# A nanobody against a cyanobacterial DUF5666 domain

## The starting design and how it sits

The starting design is a 121-residue nanobody directed at a DUF5666 domain-containing protein from Cyanophyceae.

Target sequence: MIEVTGTIDKQDVGVGTWVIKATDGTVYELRQLPNDLKQKGLKAVVTGTVLEDAMSIAMVGPILSVTKAATL

Starting nanobody: QVQLVETGGGSVQAGDSLTLSCAASERLSSLSRIGWYRQVPGKEREPVAALTIRRGTPNYADSVEGRFTISRDNAKNTMYLRMSSLKPEDTAVYYCAALERPKERPSSVYWGQGTQVTVSS

Residues are numbered sequentially along each chain, not by an antibody scheme. All structures and outcomes here are computed, with each mutation's effect inferred from a predicted interface rather than measured.

The nanobody sits mainly against the target loop running from Glu52 to Pro62. Its CDR1 residue Arg33 and framework residue Tyr37 hydrogen-bond to that loop's backbone and flank the target's Met59. CDR2 covers the target's Met55 and Ile57 and brings arginines toward its Glu52 and Asp53. CDR3 crosses the target's Pro62 to reach the neighboring strands. Each candidate is compared with the reference, the best design up to that point, which is initially this one.

## CDR3 and the surroundings of the target's Met59

The first candidate combines R101T and S107N in CDR3 and is strongly disfavored by the calculation. In the reference, Arg101 forms a salt bridge with the target's Glu52, while Ser107 makes a backbone hydrogen bond to the target's Thr26 and rests on its Pro62. The candidate cannot be placed reliably on the target, so its contacts cannot tell us which mutation matters.

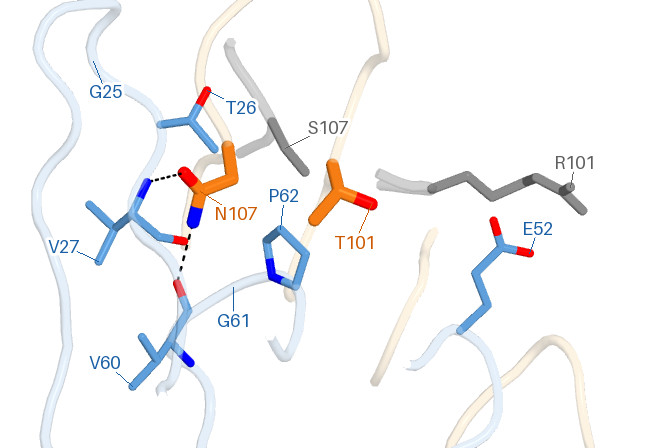
R101T and S107N, with old side chains in gray, new ones in orange and target residues, including Thr26, Glu52 and Pro62, in blue. Throughout, dashed lines are the polar contacts of just the one model drawn; the text counts only contacts that most of the models share.

A97T, at the base of CDR3, is predicted to be helpful. Both alanine and threonine touch the target's Met59, but the surroundings shift. The binder's Tyr37 moves its hydrogen bond from the backbone of Met59 to that of Ala58, and its Arg33 gives up a bond to Ala58 while gaining contact with the target's Ile63. The slightly larger side chain may seat the loop better. This candidate becomes the reference.

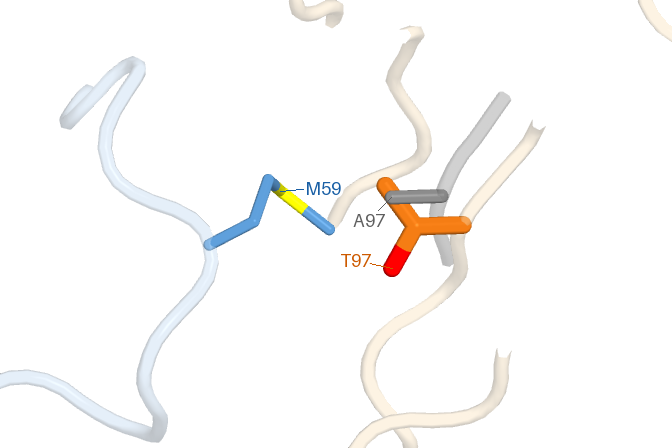
A97T beside the target's Met59.

With R33W and I34M in CDR1, predicted binding is sharply reduced. Arg33 donates hydrogen bonds to the target backbone at Ser56 and Gly61; tryptophan lies against the target's Met59 and Gly61 but makes neither bond. Position 34 only grazes Met59 with either side chain, so losing the arginine is the likelier cause.

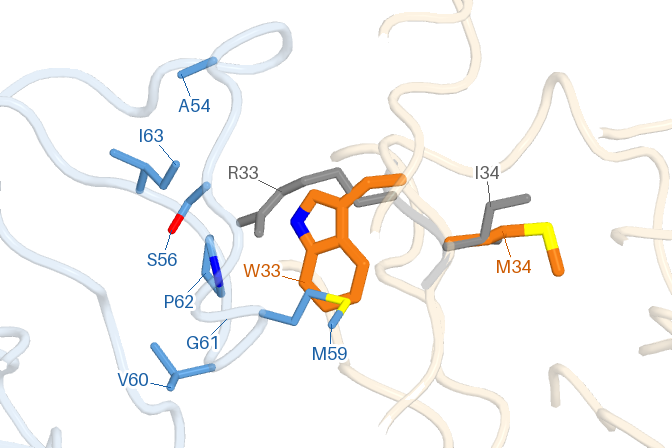
R33W and I34M near the target's Ser56, Met59, Gly61 and Ile63.

## CDR2 and the target's Glu52 to Met55 stretch

T52F is predicted to be very damaging. The binder's Thr52 fits against the target's Met55, whereas phenylalanine lies along the target's Glu52, Asp53 and Ala54, and the binder's Arg54 loses its salt bridge to Asp53. A large nonpolar ring seems poorly suited to this acidic stretch.

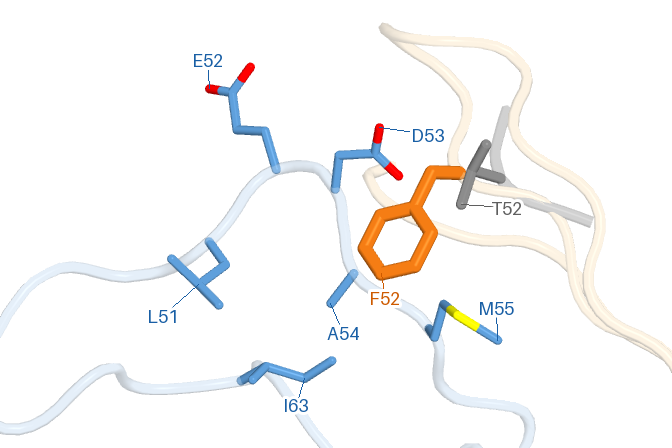
T52F with the target's Glu52, Asp53, Ala54 and Met55.

Next come G35E and L51D, which the calculation heavily disfavors. The binder's Gly35 and Leu51 only brush the target's Met59 and Met55, respectively, and the candidate has no dependable binding position. Both positions usually point into tightly packed surroundings in a nanobody, so burying charge there may disturb the binder itself.

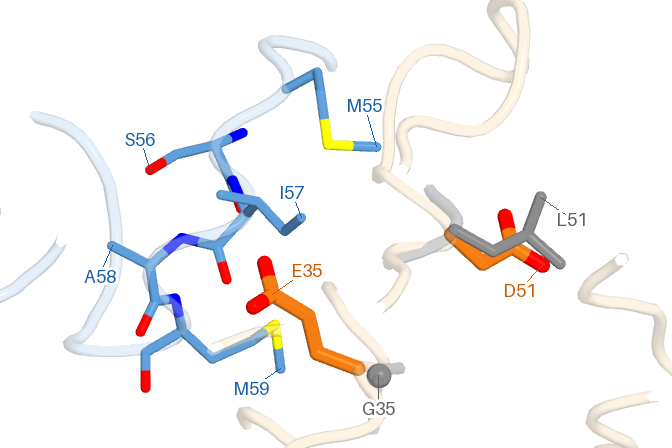
G35E and L51D laid onto the earlier design's pose, near the target's Met55, Ile57 and Met59.

Pairing R55W in CDR2 with L99T in CDR3 reduces predicted binding greatly. Tryptophan still touches the target's Asp53 but lacks arginine's complementary charge. Threonine at 99 contacts the target's Met59 and abandons its Gly61 and Pro62, which leucine covers. Either change could be responsible.

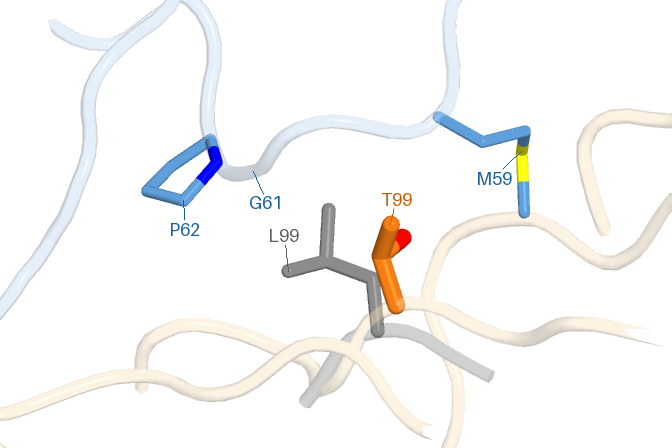
L99T with the target's Met59, Gly61 and Pro62.

P58G is predicted to be harmful. The binder's Pro58 hardly reaches the target's Met55, and glycine makes no consistent contact; the binder's Ala50 also loses touch with Met55. Proline restricts the backbone, so its value may lie in holding CDR2 in shape.

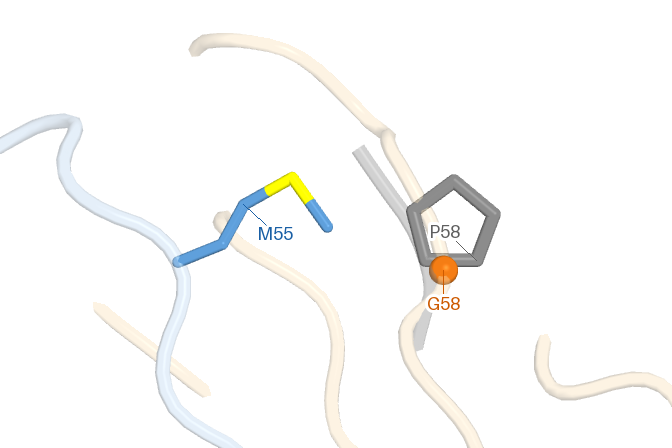
P58G beside the target's Met55.

## CDR1, CDR3 and the target's Glu52 and Pro62

The calculation disfavors S32R together with S107I. Arginine at 32 turns a marginal contact with the target's Glu52 into a salt bridge. Isoleucine at 107 keeps the backbone hydrogen bond to the target's Thr26 and the contact with its Pro62, and also leans on Thr26. These apparent gains do not explain the result, a reminder that extra contacts need not improve a design.

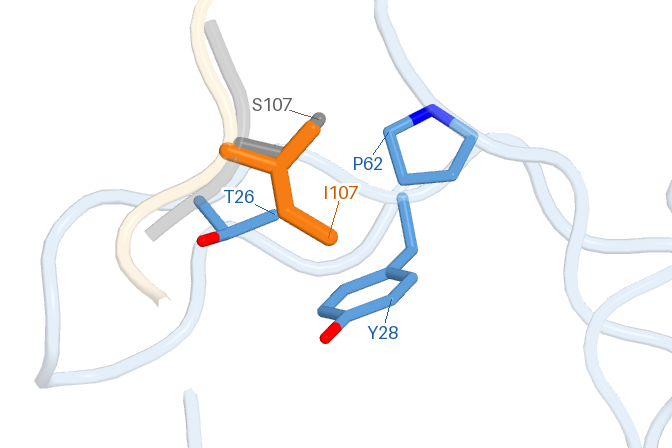
S107I with the target's Thr26, Tyr28 and Pro62.

For R33A with P102G, predicted binding is severely reduced. Alanine at 33 still touches the target's Met59 but cannot bond to its Ser56 and Gly61. Glycine at 102 gives up proline's contacts with the target's Val50, Glu52 and Pro62, and the binder's Tyr37 and Thr97 also come away from Met59. Trimming both side chains probably removes support from separate parts of the interface.

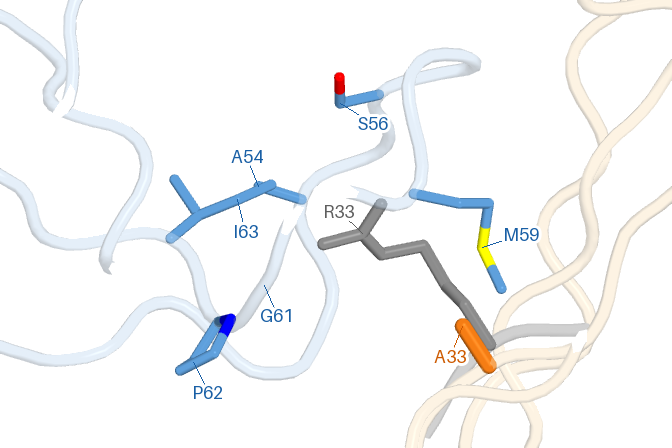
R33A with the target's Ser56, Met59, Gly61 and Ile63.

L99F and R101K together are predicted to be damaging. Phenylalanine adds the target's Met59 to leucine's contacts, but the binder's Arg33 trades its bonds to the target's Ser56 and Gly61 for one to Ala54, perhaps because the ring crowds it. Lysine at 101 keeps the positive charge yet fails to hold the target's Glu52. The two effects cannot be separated.

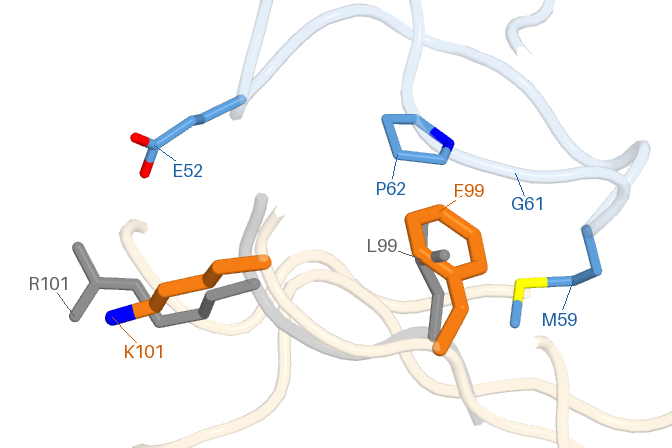
L99F and R101K with the target's Glu52, Met59, Gly61 and Pro62.

## The edges of the target loop

R55K leaves predicted binding essentially unchanged. Lysine meets the target's Asp53 as arginine does, suggesting that either long, positive side chain serves. The reference keeps Arg55.

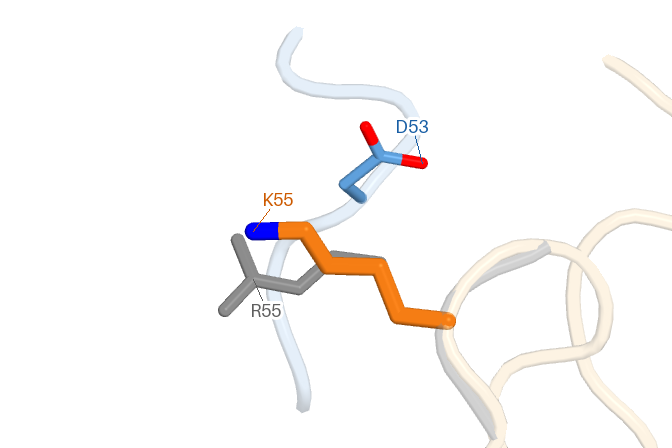
R55K beside the target's Asp53.

The candidate carrying N59Q and V109S is disfavored by the calculation. The binder's Gln59 retains asparagine's contact with the target's Met55 and reaches its Ile57, hydrogen-bonding to the backbone there. Serine at 109, however, lets go of the target's Val60. That lost nonpolar contact may outweigh the new bond.

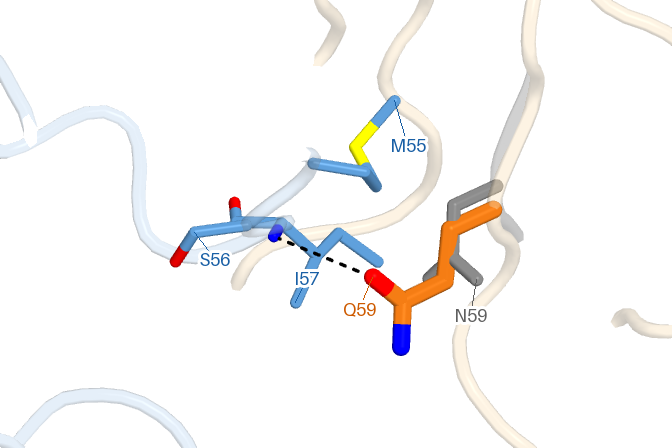
N59Q with the target's Met55, Ser56 and Ile57.

## The target's strand surface and its methionines

P102F with S108P improves predicted binding. Like proline, Phe102 touches the target's Val50 and Pro62, but it also reaches Ile2 and Tyr28 and makes a backbone hydrogen bond to Glu52. An aromatic ring suits this hydrophobic patch. Position 108 has no lasting target contact before or after, though proline could stiffen CDR3, so the credit cannot yet be divided. The binder's Arg101 loses its salt bridge to Glu52, which thus appears dispensable here. Both mutations enter the reference.

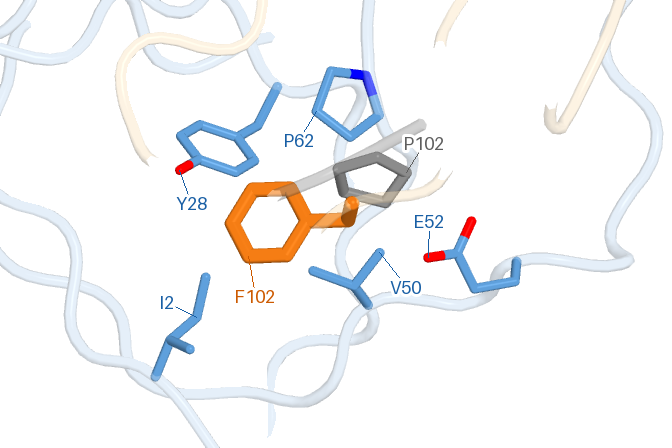
P102F with the target's Ile2, Tyr28, Val50, Glu52 and Pro62.

T57W plus L99I is predicted to be advantageous. The binder's Trp57 lies against the target's Met55, which threonine scarcely reaches, and aromatic rings often pair well with methionine. Ile99 keeps the target's Gly61 and exchanges Pro62 for Met59, while the binder's Ser32 gains hydrogen bonds to the target's Glu52. Either mutation or both may supply the benefit, and both are carried into the new reference.

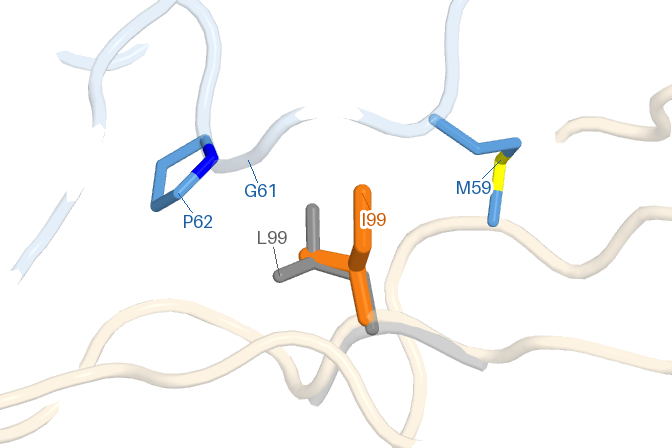
L99I with the target's Met59, Gly61 and Pro62.

Predicted binding is reduced by A98S with F102L. Position 98 stays at the fringe of the target's Met59. Leucine at 102 preserves the backbone bond to the target's Glu52 and the contact with Val50, but loses Ile2, Tyr28 and Pro62. Being hydrophobic is apparently not enough without the ring's reach, although Ser98 may contribute to the loss.

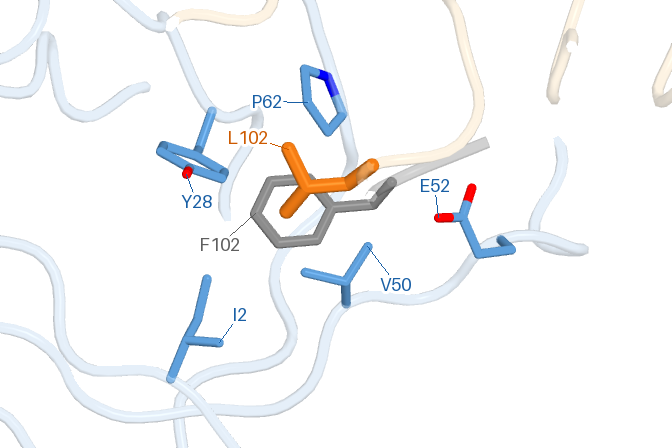
F102L with the target's Ile2, Tyr28, Val50 and Pro62.

T97A and F102P, which restore two starting residues, are predicted to be very harmful. Ala97 still touches the target's Met59, but the binder's Tyr37 shifts its hydrogen bond back from Ala58 to Met59. Pro102 contacts only the target's Val50 and Glu52. The binder's Arg101 regains its salt bridge to Glu52 as Ser32 loses its bonds there. The result supports keeping Thr97 and Phe102 without apportioning their value.

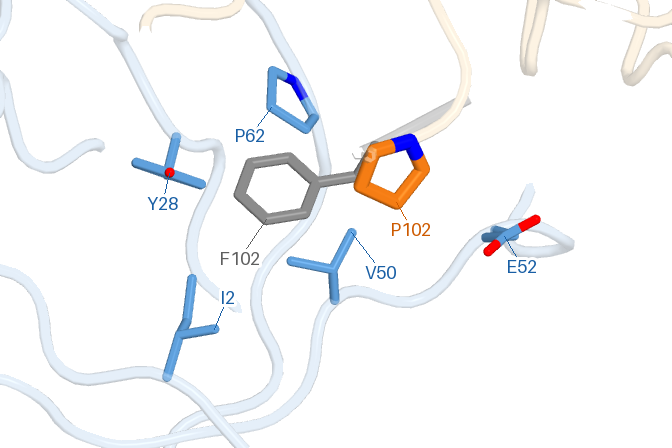
F102P with the target's Ile2, Tyr28, Val50, Glu52 and Pro62.

V109L is disfavored by the calculation. Leucine keeps valine's contact with the target's Val60 and adds Met59, so the contacts offer no explanation. Valine's compact, branched shape may simply fit this position better.

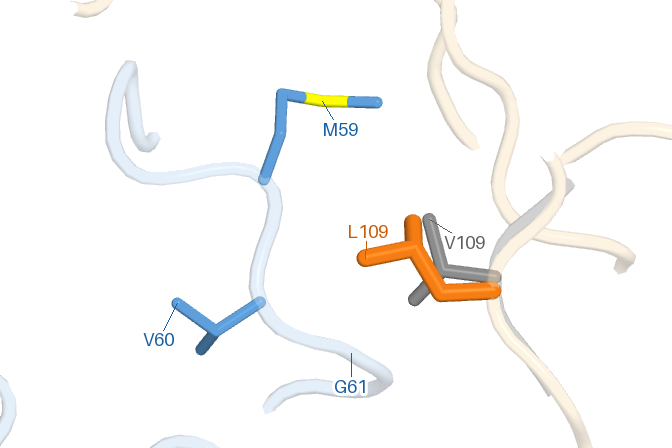
V109L with the target's Met59, Val60 and Gly61.

## What this target wants from a binder

The best design carries T57W, A97T, L99I, P102F and S108P. Its interface is confidently modelled, and its predicted binding is far better than that of the start.

Final nanobody: QVQLVETGGGSVQAGDSLTLSCAASERLSSLSRIGWYRQVPGKEREPVAALTIRRGWPNYADSVEGRFTISRDNAKNTMYLRMSSLKPEDTAVYYCTAIERFKERPSPVYWGQGTQVTVSS

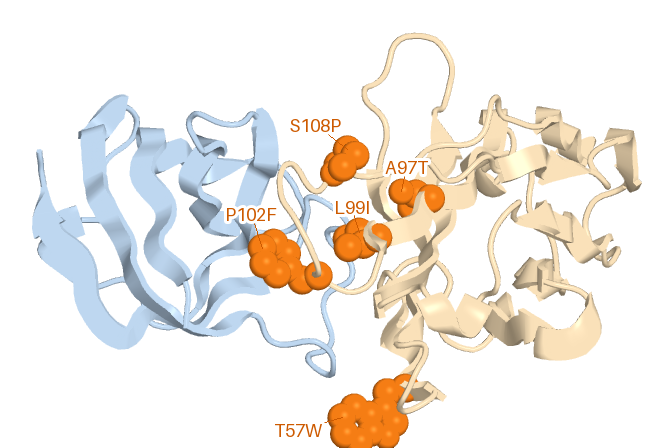
The whole final complex, with the target in pale blue, the binder in pale orange and side chains that differ from the start as orange spheres.

The predictions favor a binder that grips the target loop's backbone while enclosing its Met59. Arginine at binder position 33 and tyrosine at 37 supply the hydrogen bonds, with threonine at 97 and a medium-sized aliphatic residue at 99 close by. They also favor an aromatic ring at 102 spanning the target's Ile2, Tyr28, Val50 and Pro62, and valine at 109 against its Val60.

In CDR2, the favored arrangement has a small residue at 52, proline at 58 and positive side chains at 54 and 55 facing the target's Asp53. Trp57 over the target's Met55 belongs to the best design, but like Ile99 and Pro108 it is never tested alone.

The predictions argue against bulk at 52, glycine at 58 and leucine at 109. Less directly, because the mutations come in pairs, they argue against replacing Arg33, shrinking 102, making 99 or 109 small and polar, or placing acids at 35 and 51.